The starting design is a nanobody (VHH) that sits across a helix and the neighbouring strands of its target, a Bacillota methylase involved in ubiquinone/menaquinone biosynthesis. All structures and binding effects described here are predictions, not measurements.

Target sequence: MEIKWEQEWDKIYKDQGEVQIDVLPTARVAADIFRKNNCKNIMDLGCGTGRHSIYLAERGFKIYATDISETGLEITRSKAERLNLSNIEFKQHDMRNISFYNDSFDGILCLWTTGHGTLEDSRENVNEIYRVLKPNGVVVIDYVSIDDENYGKGKAIEKDTFINNVEGEENIPHHYSTAEELKELYSNFSKINIIPIDYYFNDKYGNKHTIKAFVVISIK

Starting design: QVQLVESGGGLVQAGGSLRLSCAASGFISSTDIMAWFRRAPGKEREFVAAIFSSEDTTFYTDSVKGRFTISRDHAKNTVSLQMNSLRPEDTAVYYCATLSISNLDLYWGQGTRVTVSA

Computed backbone of the complex, before any changes:
């Protein structure tokens, strides 16, 4: 099955507008980590409509806001222009084939992005993250846990990957992770910290949701 | 080197309260991640609560949300876990942990036992 990720995400942003606007707590932690580790050039991988790119740019980082959806990037660009932020660059690419040279970034942020694919998509993405990070570069990234309430819903297309299981994202596969799987995926990094967390948010109808996740904090 | 020492464990009746404290020695930054984990008999260690960033952002596992409160006293270099409405299933050894954000090393305390009787 061939999935047109750009077209699916463009449709989501056009139909629903900005679906996630609040800065995640993990992005705030990541900013502290990046600052303490002297990271100046940061990529926001899978930036969507730009909440974290804007947040980091306002705090003085040089940001490369990247996403597969040009619609998401246009929304992000418009926000940056209204705020007179000149420290953001924009790049459309697939996260499995990052359009930057080896050793380009001090830090990479990738939140609420990776689970939109298969396990092999995640492996390709981790390999590309490793490639474009500088030596001693830091990645802060999250993954949805197999303990999440949506695990097992819809149709399994491989182990721990399901489709038609999340409202509004019916055509996008969702892969769920274990800590053991993540330890293997990140095995080439010099330090690997895998921290289970729960995210909480309200949908547009006011219903509360929990996402059971892992945050991976790693150094090349 | 960071060293963490937990205190405040003990035996308590269901519905009761306990306050755990974690005393830190060595350097602890206001931006370090401080957390509590627990290990129940025969189970793996599980996350309970964390407080992190200069803004004291907090995270809790679902089973303790609304009952437990993590807090940090920057002047005393302590992190605390206020545990209210305790249940027998909260019986565990509770560990304080810190992730230093300057080198991404994880440090653990020795643990303090909490027993909640029916």
């Amino acid at each position: 099955m061939e999935i047109k990720w750009e077209q699916e995400w463009d449709k989501i942003y056009k139909d629903q507008g900005e679906v996630q606007i609040d800065v995640l707590p993990t992005a705030r932690v990541a900013a502290d980590i990046f600052r303490k580790n002297n990271c100046k050039n940061i990529m926001d991988l899978g930036c969507g409509t730009g909440r974290h790119s804007i947040y980091l740019a306002e705090r003085g980082f040089k940001i490369y806001a990247t996403d597969i959806s040009e619609t998401g990037l246009e929304i992000t660009r418009s926000k940056a222009e209204r705020l007179n932020l000149s420290n953001i660059e924009f790049k459309q690419h697939d996260m499995r084939n990052i359009s930057f040279y080896n050793d380009s970034f001090d830090g990479i942020l990738c939140l609420w992005t990776t689970g939109h694919g298969t396990l092999e998509d995640s492996r390709e993405n981790v390999n590309e993250i490793y490639r474009v990070l500088k030596p001693n570069g830091v990645v802060v990234i999250d993954y949805v846990s197999i303990d999440d309430e949506n695990y097992g819903k819809g149709k399994a297309i491989e182990k721990d990957t399901f489709i038609n299981n999340v409202e509004g994202e019916e055509n996008i596969p969702h892969h769920y992770s274990t800590a053991e799987e993540l330890k293997e995926l990140y095995s080439n990094f010099s330090k690997i910290n895998i921290i289970p967390i729960d995210y909480y948010f309200n949908d547009k109808y006011g219903n509360k949701h929990t996402i059971k996740a892992f945050v991976v904090i790693s150094i090349k | 080197q960071v060293q963490l020492v937990e205190s405040g464990g003990g035996l308590v009746q269901a519905g009761g309260s306990l306050r755990l404290s974690c005393a830190a020695s060595g350097f602890i930054s206001s931006t370090d991640i401080m957390a509590w984990f627990r290990r129940a008999p025969g189970k793996e260690r599980e996350f309970v609560a964390a407080i992190f960033s200069s803004e004291d952002t907090t995270f809790y596992t679902d089973s303790v949300k609304g009952r437990f409160t993590i807090s940090r006293d920057h002047a005393k270099n302590t992190v605390s876990l206020q545990m209210n409405s305790l249940r027998p299933e909260d019986t565990a050894v509770y560990y304080c942990a810190t992730l230093s954000i300057s080198n991404l090393d994880l440090y653990w305390g020795q643990g303090t036992r909490v027993t909640v009787s029916a």

Numbering is sequential along each chain, with no antibody scheme. In the binder's CDR3, I101 rests against target helix residues D32, I33 and K36, L104 lies on target strand residues I217 and I219, and D105 forms a salt bridge with target K191. In CDR2, F52 covers target P25 and V29.

Each round mutates the parent sequence, meaning the best binder design so far.

## Round 1

What do T31A, I101N, S102G and L106I do together?

Prediction: The variant is expected to be a weaker binder, and it has no reliable placement on the target. Binder positions 31, 101 and 102 all meet the target helix in the parent. Trimming two and making the third polar probably erodes that packing.

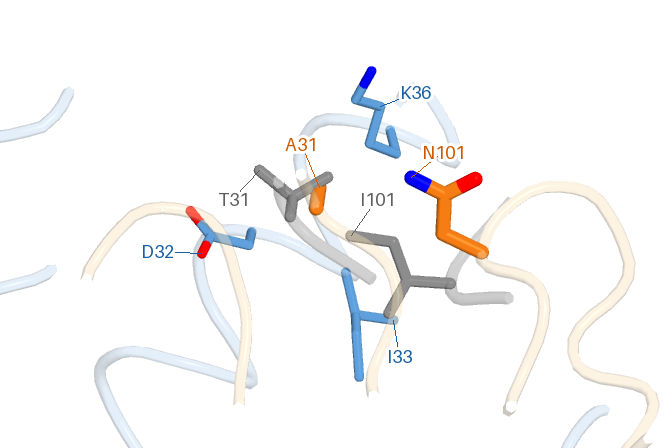
I101N and T31A beside target D32, I33 and K36, with old side chains gray, new ones orange and target residues blue. The close-ups each come from a single predicted structure, whose polar contacts are dashed; some don't hold up in repeat predictions, and the text doesn't count them.

## Round 2

How does N103V with L104D fare?

Prediction: It comes out far behind in the prediction, without a settled pose. The parent residues hydrogen-bond through backbone to target K191 and N193, which other side chains could also do. The likelier problem is aspartate's charge against hydrophobic target I217 and I219.

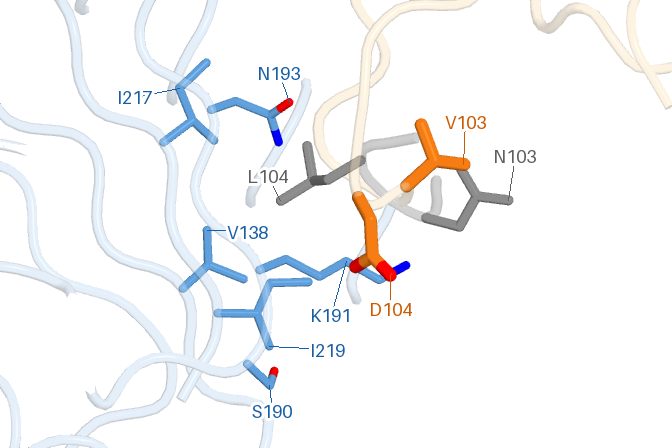
L104D and N103V, laid onto the parent's pose, near target K191, N193, I217 and I219.

## Round 3

What follows from T31Q, S102Y, N103E and L106N?

Prediction: The set is predicted to be deleterious. Larger side chains may fit poorly where binder T31 and S102 meet target D32 and K36, but no dependable structure emerges to single out a cause.

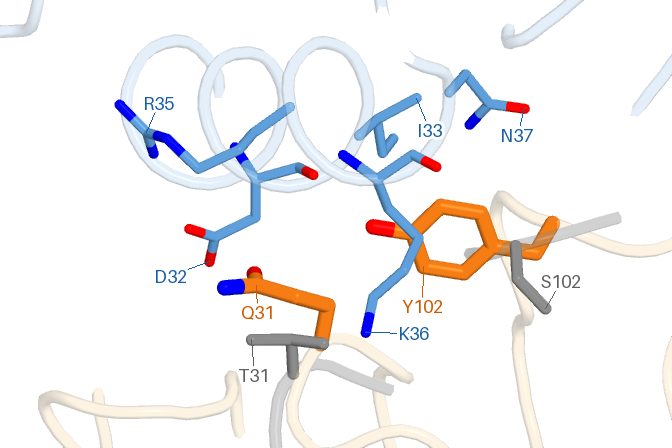
S102Y and T31Q, laid onto the parent's pose, near target D32, R35 and K36.

## Round 4

What happens with I101V and L104R?

Prediction: This design is expected to be a much weaker binder, and its position is uncertain. Valine only shortens the side chain facing the target helix. Arginine puts a long, charged group where leucine covers target I217 and I219, making it the stronger suspect.

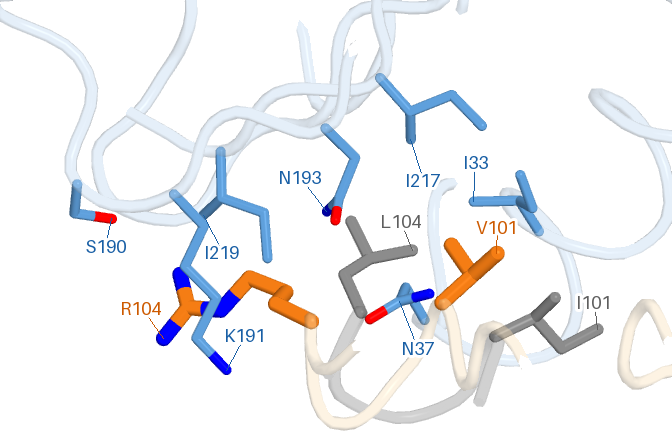
L104R and I101V, laid onto the parent's pose, near target I33, I217 and I219.

## Round 5

How do I101R and D105S affect the design?

Prediction: They are predicted to be strongly deleterious, leaving no trustworthy pose. Serine cannot keep the salt bridge to target K191, and arginine would bring positive charge toward target I33 and K36. Either could contribute.

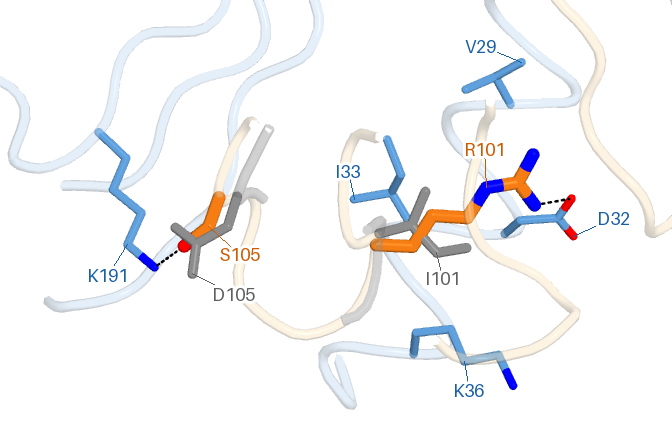
I101R and D105S with target D32, I33, K36 and K191.

## Round 6

What is the effect of I28T, S53G, I101L and L104I?

Prediction: The variant comes out far ahead in the prediction and becomes the parent sequence. Binder I104 keeps leucine's contacts and also reaches target I33 and V138, spanning helix and strands. Contacts at binder positions 28, 53 and 101 are unchanged.

Elsewhere, binder I33 now meets target V29 and binder F37 meets target I195 and P196. Salt bridges to target R28 and K212 disappear, as does a like-charge approach to target D198. Isoleucine, branching nearer the backbone, may fit the hydrophobic patch better, though none of the four mutations is tested alone.

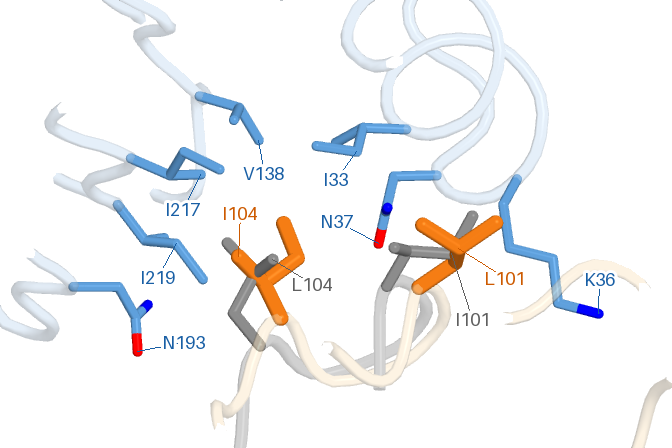
L104I and I101L with target I33, K36, V138, I217 and I219.

## Round 7

Where do F52E, T57Q, L101E and I104N leave the design?

Prediction: It falls far behind in the prediction and cannot be placed reliably. Three hydrophobic contact residues turn polar or charged, probably sacrificing packing against target V29, I33 and V138. Binder E101 might also repel target D32.

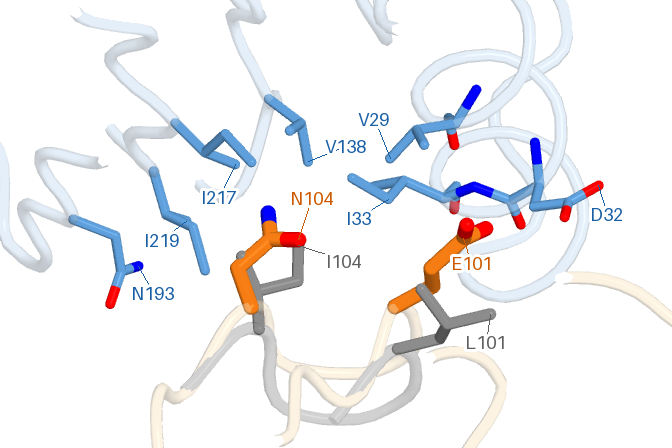
I104N and L101E, laid onto the parent's pose, near target D32, I33, V138 and I219.

## Round 8

What do L101V and I104R do in this parent?

Prediction: A much weaker binder is expected, with no clear pose. The same two residues appear in round 4, again suggesting that arginine is ill suited to the patch around target V138, I217 and I219.

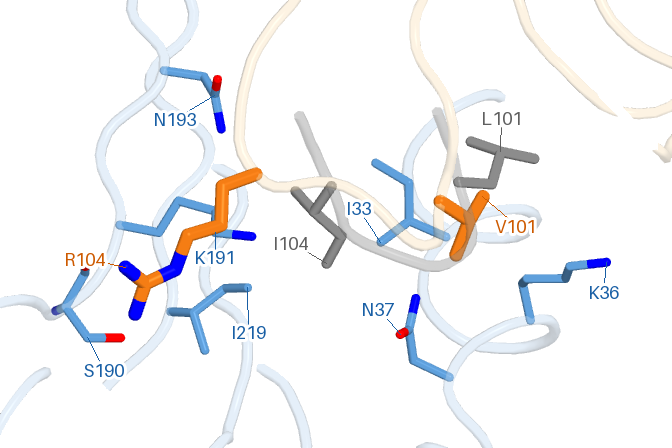
I104R and L101V, laid onto the parent's pose, near target I33, N193 and I219.

## Round 9

How does the combination of G53N, L99I, L101A and I104F fare?

Prediction: It is predicted to be strongly deleterious, and the complex is unresolved. Alanine gives up most of leucine's reach along the target helix. Phenylalanine is hydrophobic, but its ring may be too bulky for the space binder I104 fills.

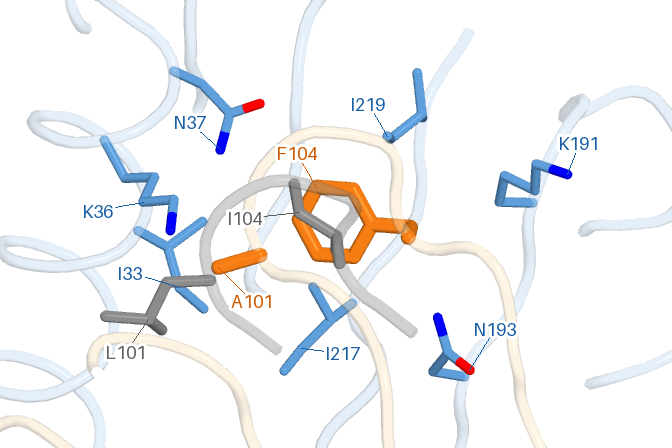
I104F and L101A with target I33, K36, I217 and I219.

## Round 10

What happens when F52Y and D105Y introduce two tyrosines?

Prediction: The design comes out far behind in the prediction, lacking a dependable pose. D105Y removes the charge that pairs with target K191, while F52Y adds a hydroxyl to a ring lying against target R28 and V29. Their effects cannot be separated.

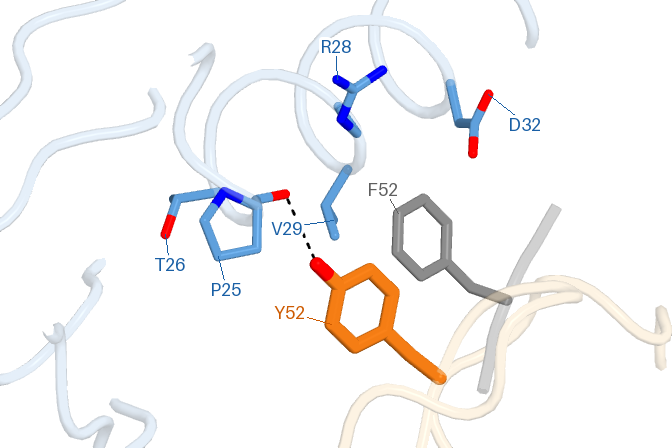
F52Y with target P25, R28, V29 and D32.

## Round 11

What comes of T57S, S102N, I104T and D105S?

Prediction: The variant is expected to be a much weaker binder, and its placement is unclear. Binder T57 and S102 only graze the target in the parent. More plausible costs are the smaller, more polar side chain at binder position 104 and the missing charge partner for target K191.

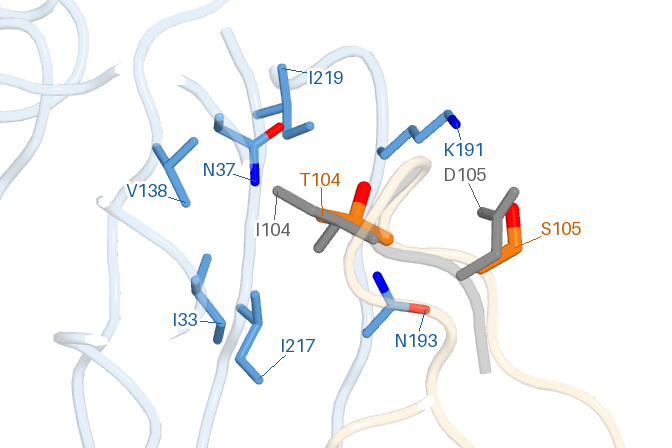
I104T and D105S with target I33, V138, K191 and I219.

## Round 12

How do I33V and G53H compare with the parent sequence?

Prediction: The pair comes out behind in the prediction. Binder V33 still rests against target V29, while binder H53 loses glycine's faint contact with target D32. These small differences do not clearly explain the result.

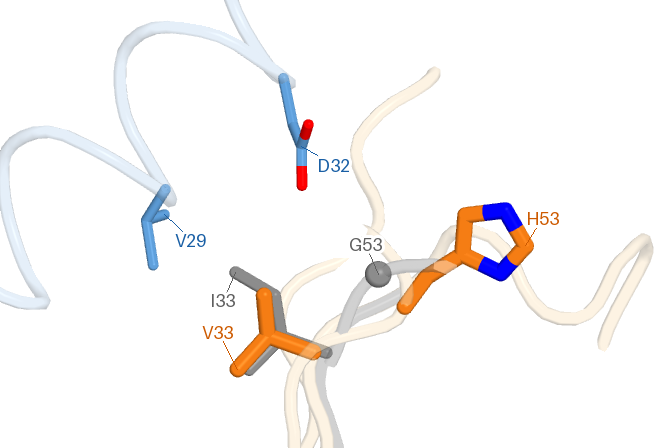
Binder mutations I33V and G53H with target V29 and D32.

## Round 13

What do I33T and L101Y do together?

Prediction: This design is expected to be a stronger binder and becomes the parent sequence. Binder Y101 keeps leucine's contacts with target D32, I33, K36 and N37 and extends to target V29, which binder T33 now only brushes. The broad ring may take over that part of the helix, although the gain belongs to the pair.

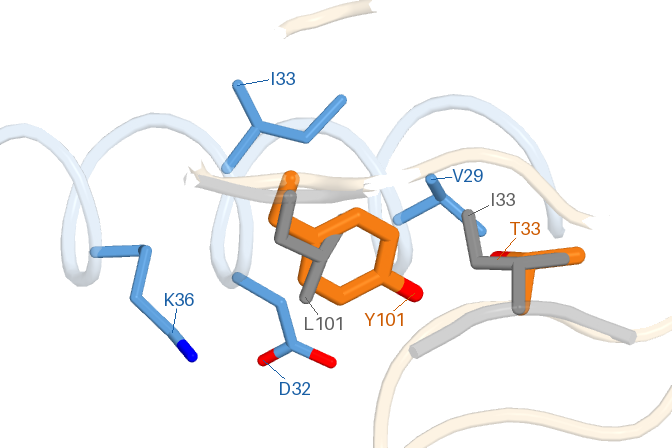
Binder mutations L101Y and I33T with target V29, D32, I33 and K36.

## Round 14

What is the effect of T33V with Y101V?

Prediction: The pair is predicted to be roughly neutral, so the parent sequence stays. Binder V101 retains target I33, K36 and N37 but loses target V29 and D32, while binder V33 closes onto target V29. The two positions may compensate for each other. Valine's tolerability here also points toward arginine as the main problem in rounds 4 and 8.

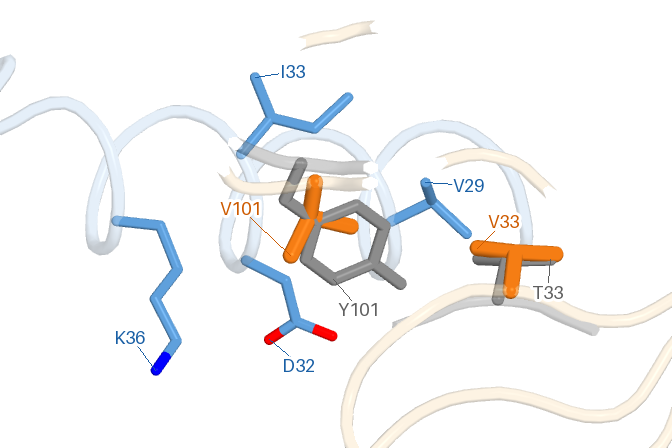
Binder mutations Y101V and T33V with target V29, D32, I33 and K36.

## Round 15

What follows from F52M, S102N, N103E and I104L?

Prediction: The set is predicted to be deleterious, and the pose shifts. Binder L104 lies along target I217, S218 and I219, losing target I33, V138 and the backbone bond to N193. Binder M52 trades target R28 for I195, and binder N102 loosens from target K36. New hydrogen bonds to target D32, K36 and N37 apparently do not compensate.

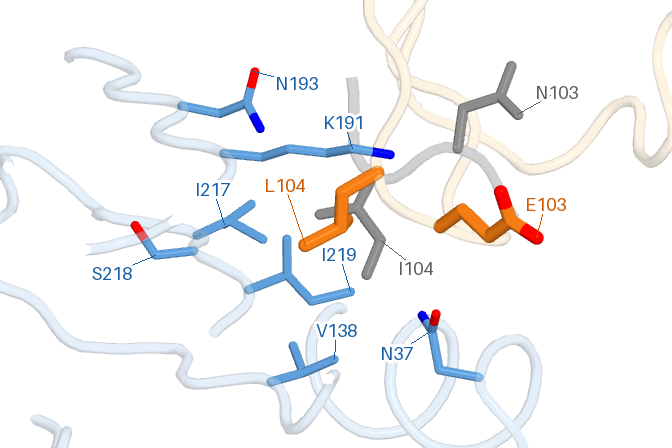
I104L and N103E with target N37, V138, K191, I217 and I219.

## Round 16

How does the design respond to T33I, S100R, Y101F and I104L?

Prediction: It comes out far behind in the prediction. Binder F101 loses target K36, binder I33 drifts from target V29, and binder R100 finds no steady partner. Binder L104 keeps isoleucine's contacts, so lost contacts there cannot explain the drop. A shifted pose may contribute, drawing binder F52 off target R28 and bringing binder D62 near the like-charged target D198.

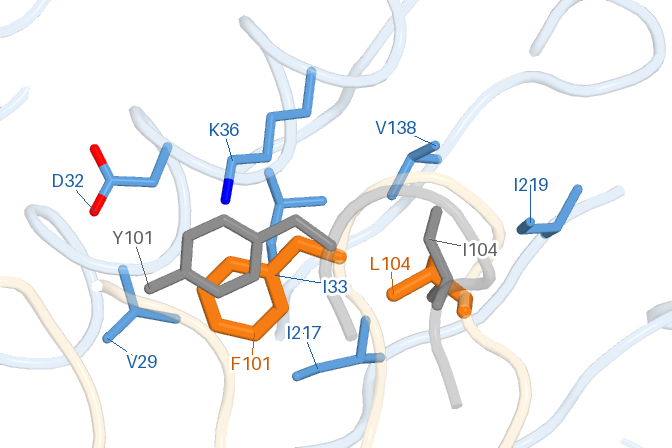
I104L and Y101F with target V29, I33, K36, V138 and I219.

## Round 17

What do Y101F and I104L do on their own?

Prediction: The result is expected to be a much weaker binder. Binder F101 keeps tyrosine's contacts, whereas binder L104 gains target I217 but loses target I33 and V138. The pose shifts, as in the two preceding rounds with I104L. That pattern implicates leucine's shape, although tyrosine's missing hydroxyl may matter too.

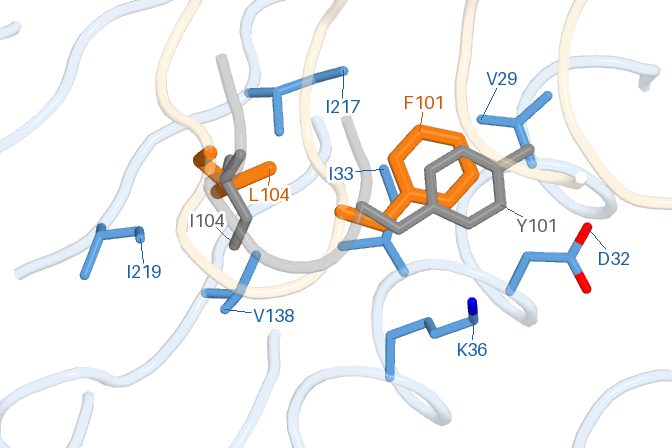
I104L and Y101F with target D32, I33, V138, I217 and I219.

## Round 18

What happens with L99T and I104E?

Prediction: These mutations are predicted to be strongly deleterious, and the binder adopts a different pose. Binder E104 leaves the hydrophobic patch and merely skims target E180 and K183, while binder T99 exchanges packing against target I217 for a light touch on I194. The cost of burying a charge is a likely cause.

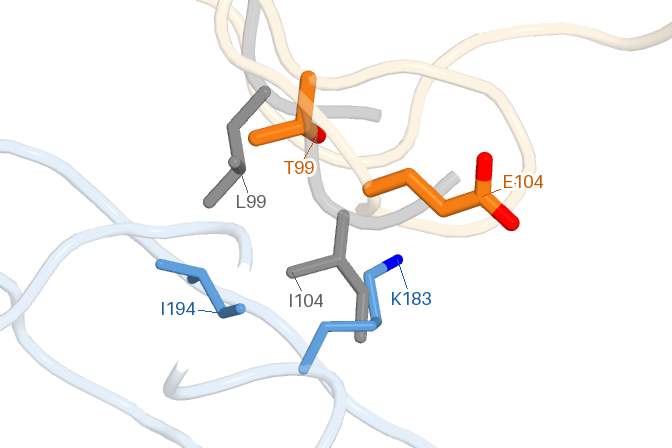
I104E and L99T near target K183 and I194, with the parent laid onto the new pose.

## What this target wants from a binder

The best design is the round 13 variant: QVQLVESGGGLVQAGGSLRLSCAASGFTSSTDTMAWFRRAPGKEREFVAAIFGSEDTTFYTDSVKGRFTISRDHAKNTVSLQMNSLRPEDTAVYYCATLSYSNIDLYWGQGTRVTVSA

It differs from the start by I28T, I33T, S53G, I101Y and L104I. Its interface is modelled with confidence, and it is expected to be a much stronger binder.

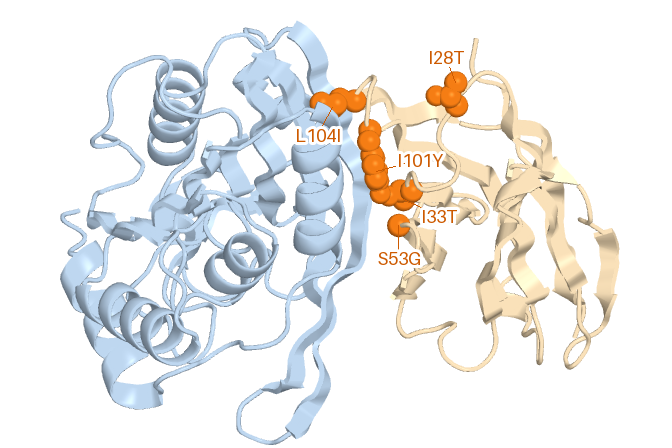
The whole final complex, with the target pale blue, the binder pale orange and side chains that differ from the start as orange spheres.

The predictions favor a CDR3 that engages helix and strands together. At binder position 104 they favor isoleucine, set against target I33, V138 and I219. Every variant replacing it falls behind, whether with a charged, polar or aromatic residue or even leucine, though always alongside other mutations.

At binder position 101 they favor a largely hydrophobic side chain along the target helix. Tyrosine reaches target V29 itself, while valine does about as well when binder V33 covers that residue. Variants with alanine, asparagine or a charge at 101 all fare worse.

Around this core, the predictions favor keeping binder D105 paired with target K191, binder F52 against target R28 and V29, and the CDR3 backbone hydrogen bonds to target N37, K191 and N193. The binder's framework phenylalanines F37, F47 and F59 add hydrophobic cover over target I195, P196 and I197. Above all, the predictions argue against bringing charge into the target's hydrophobic patch, or assuming that side chains of equal size will fit it equally well.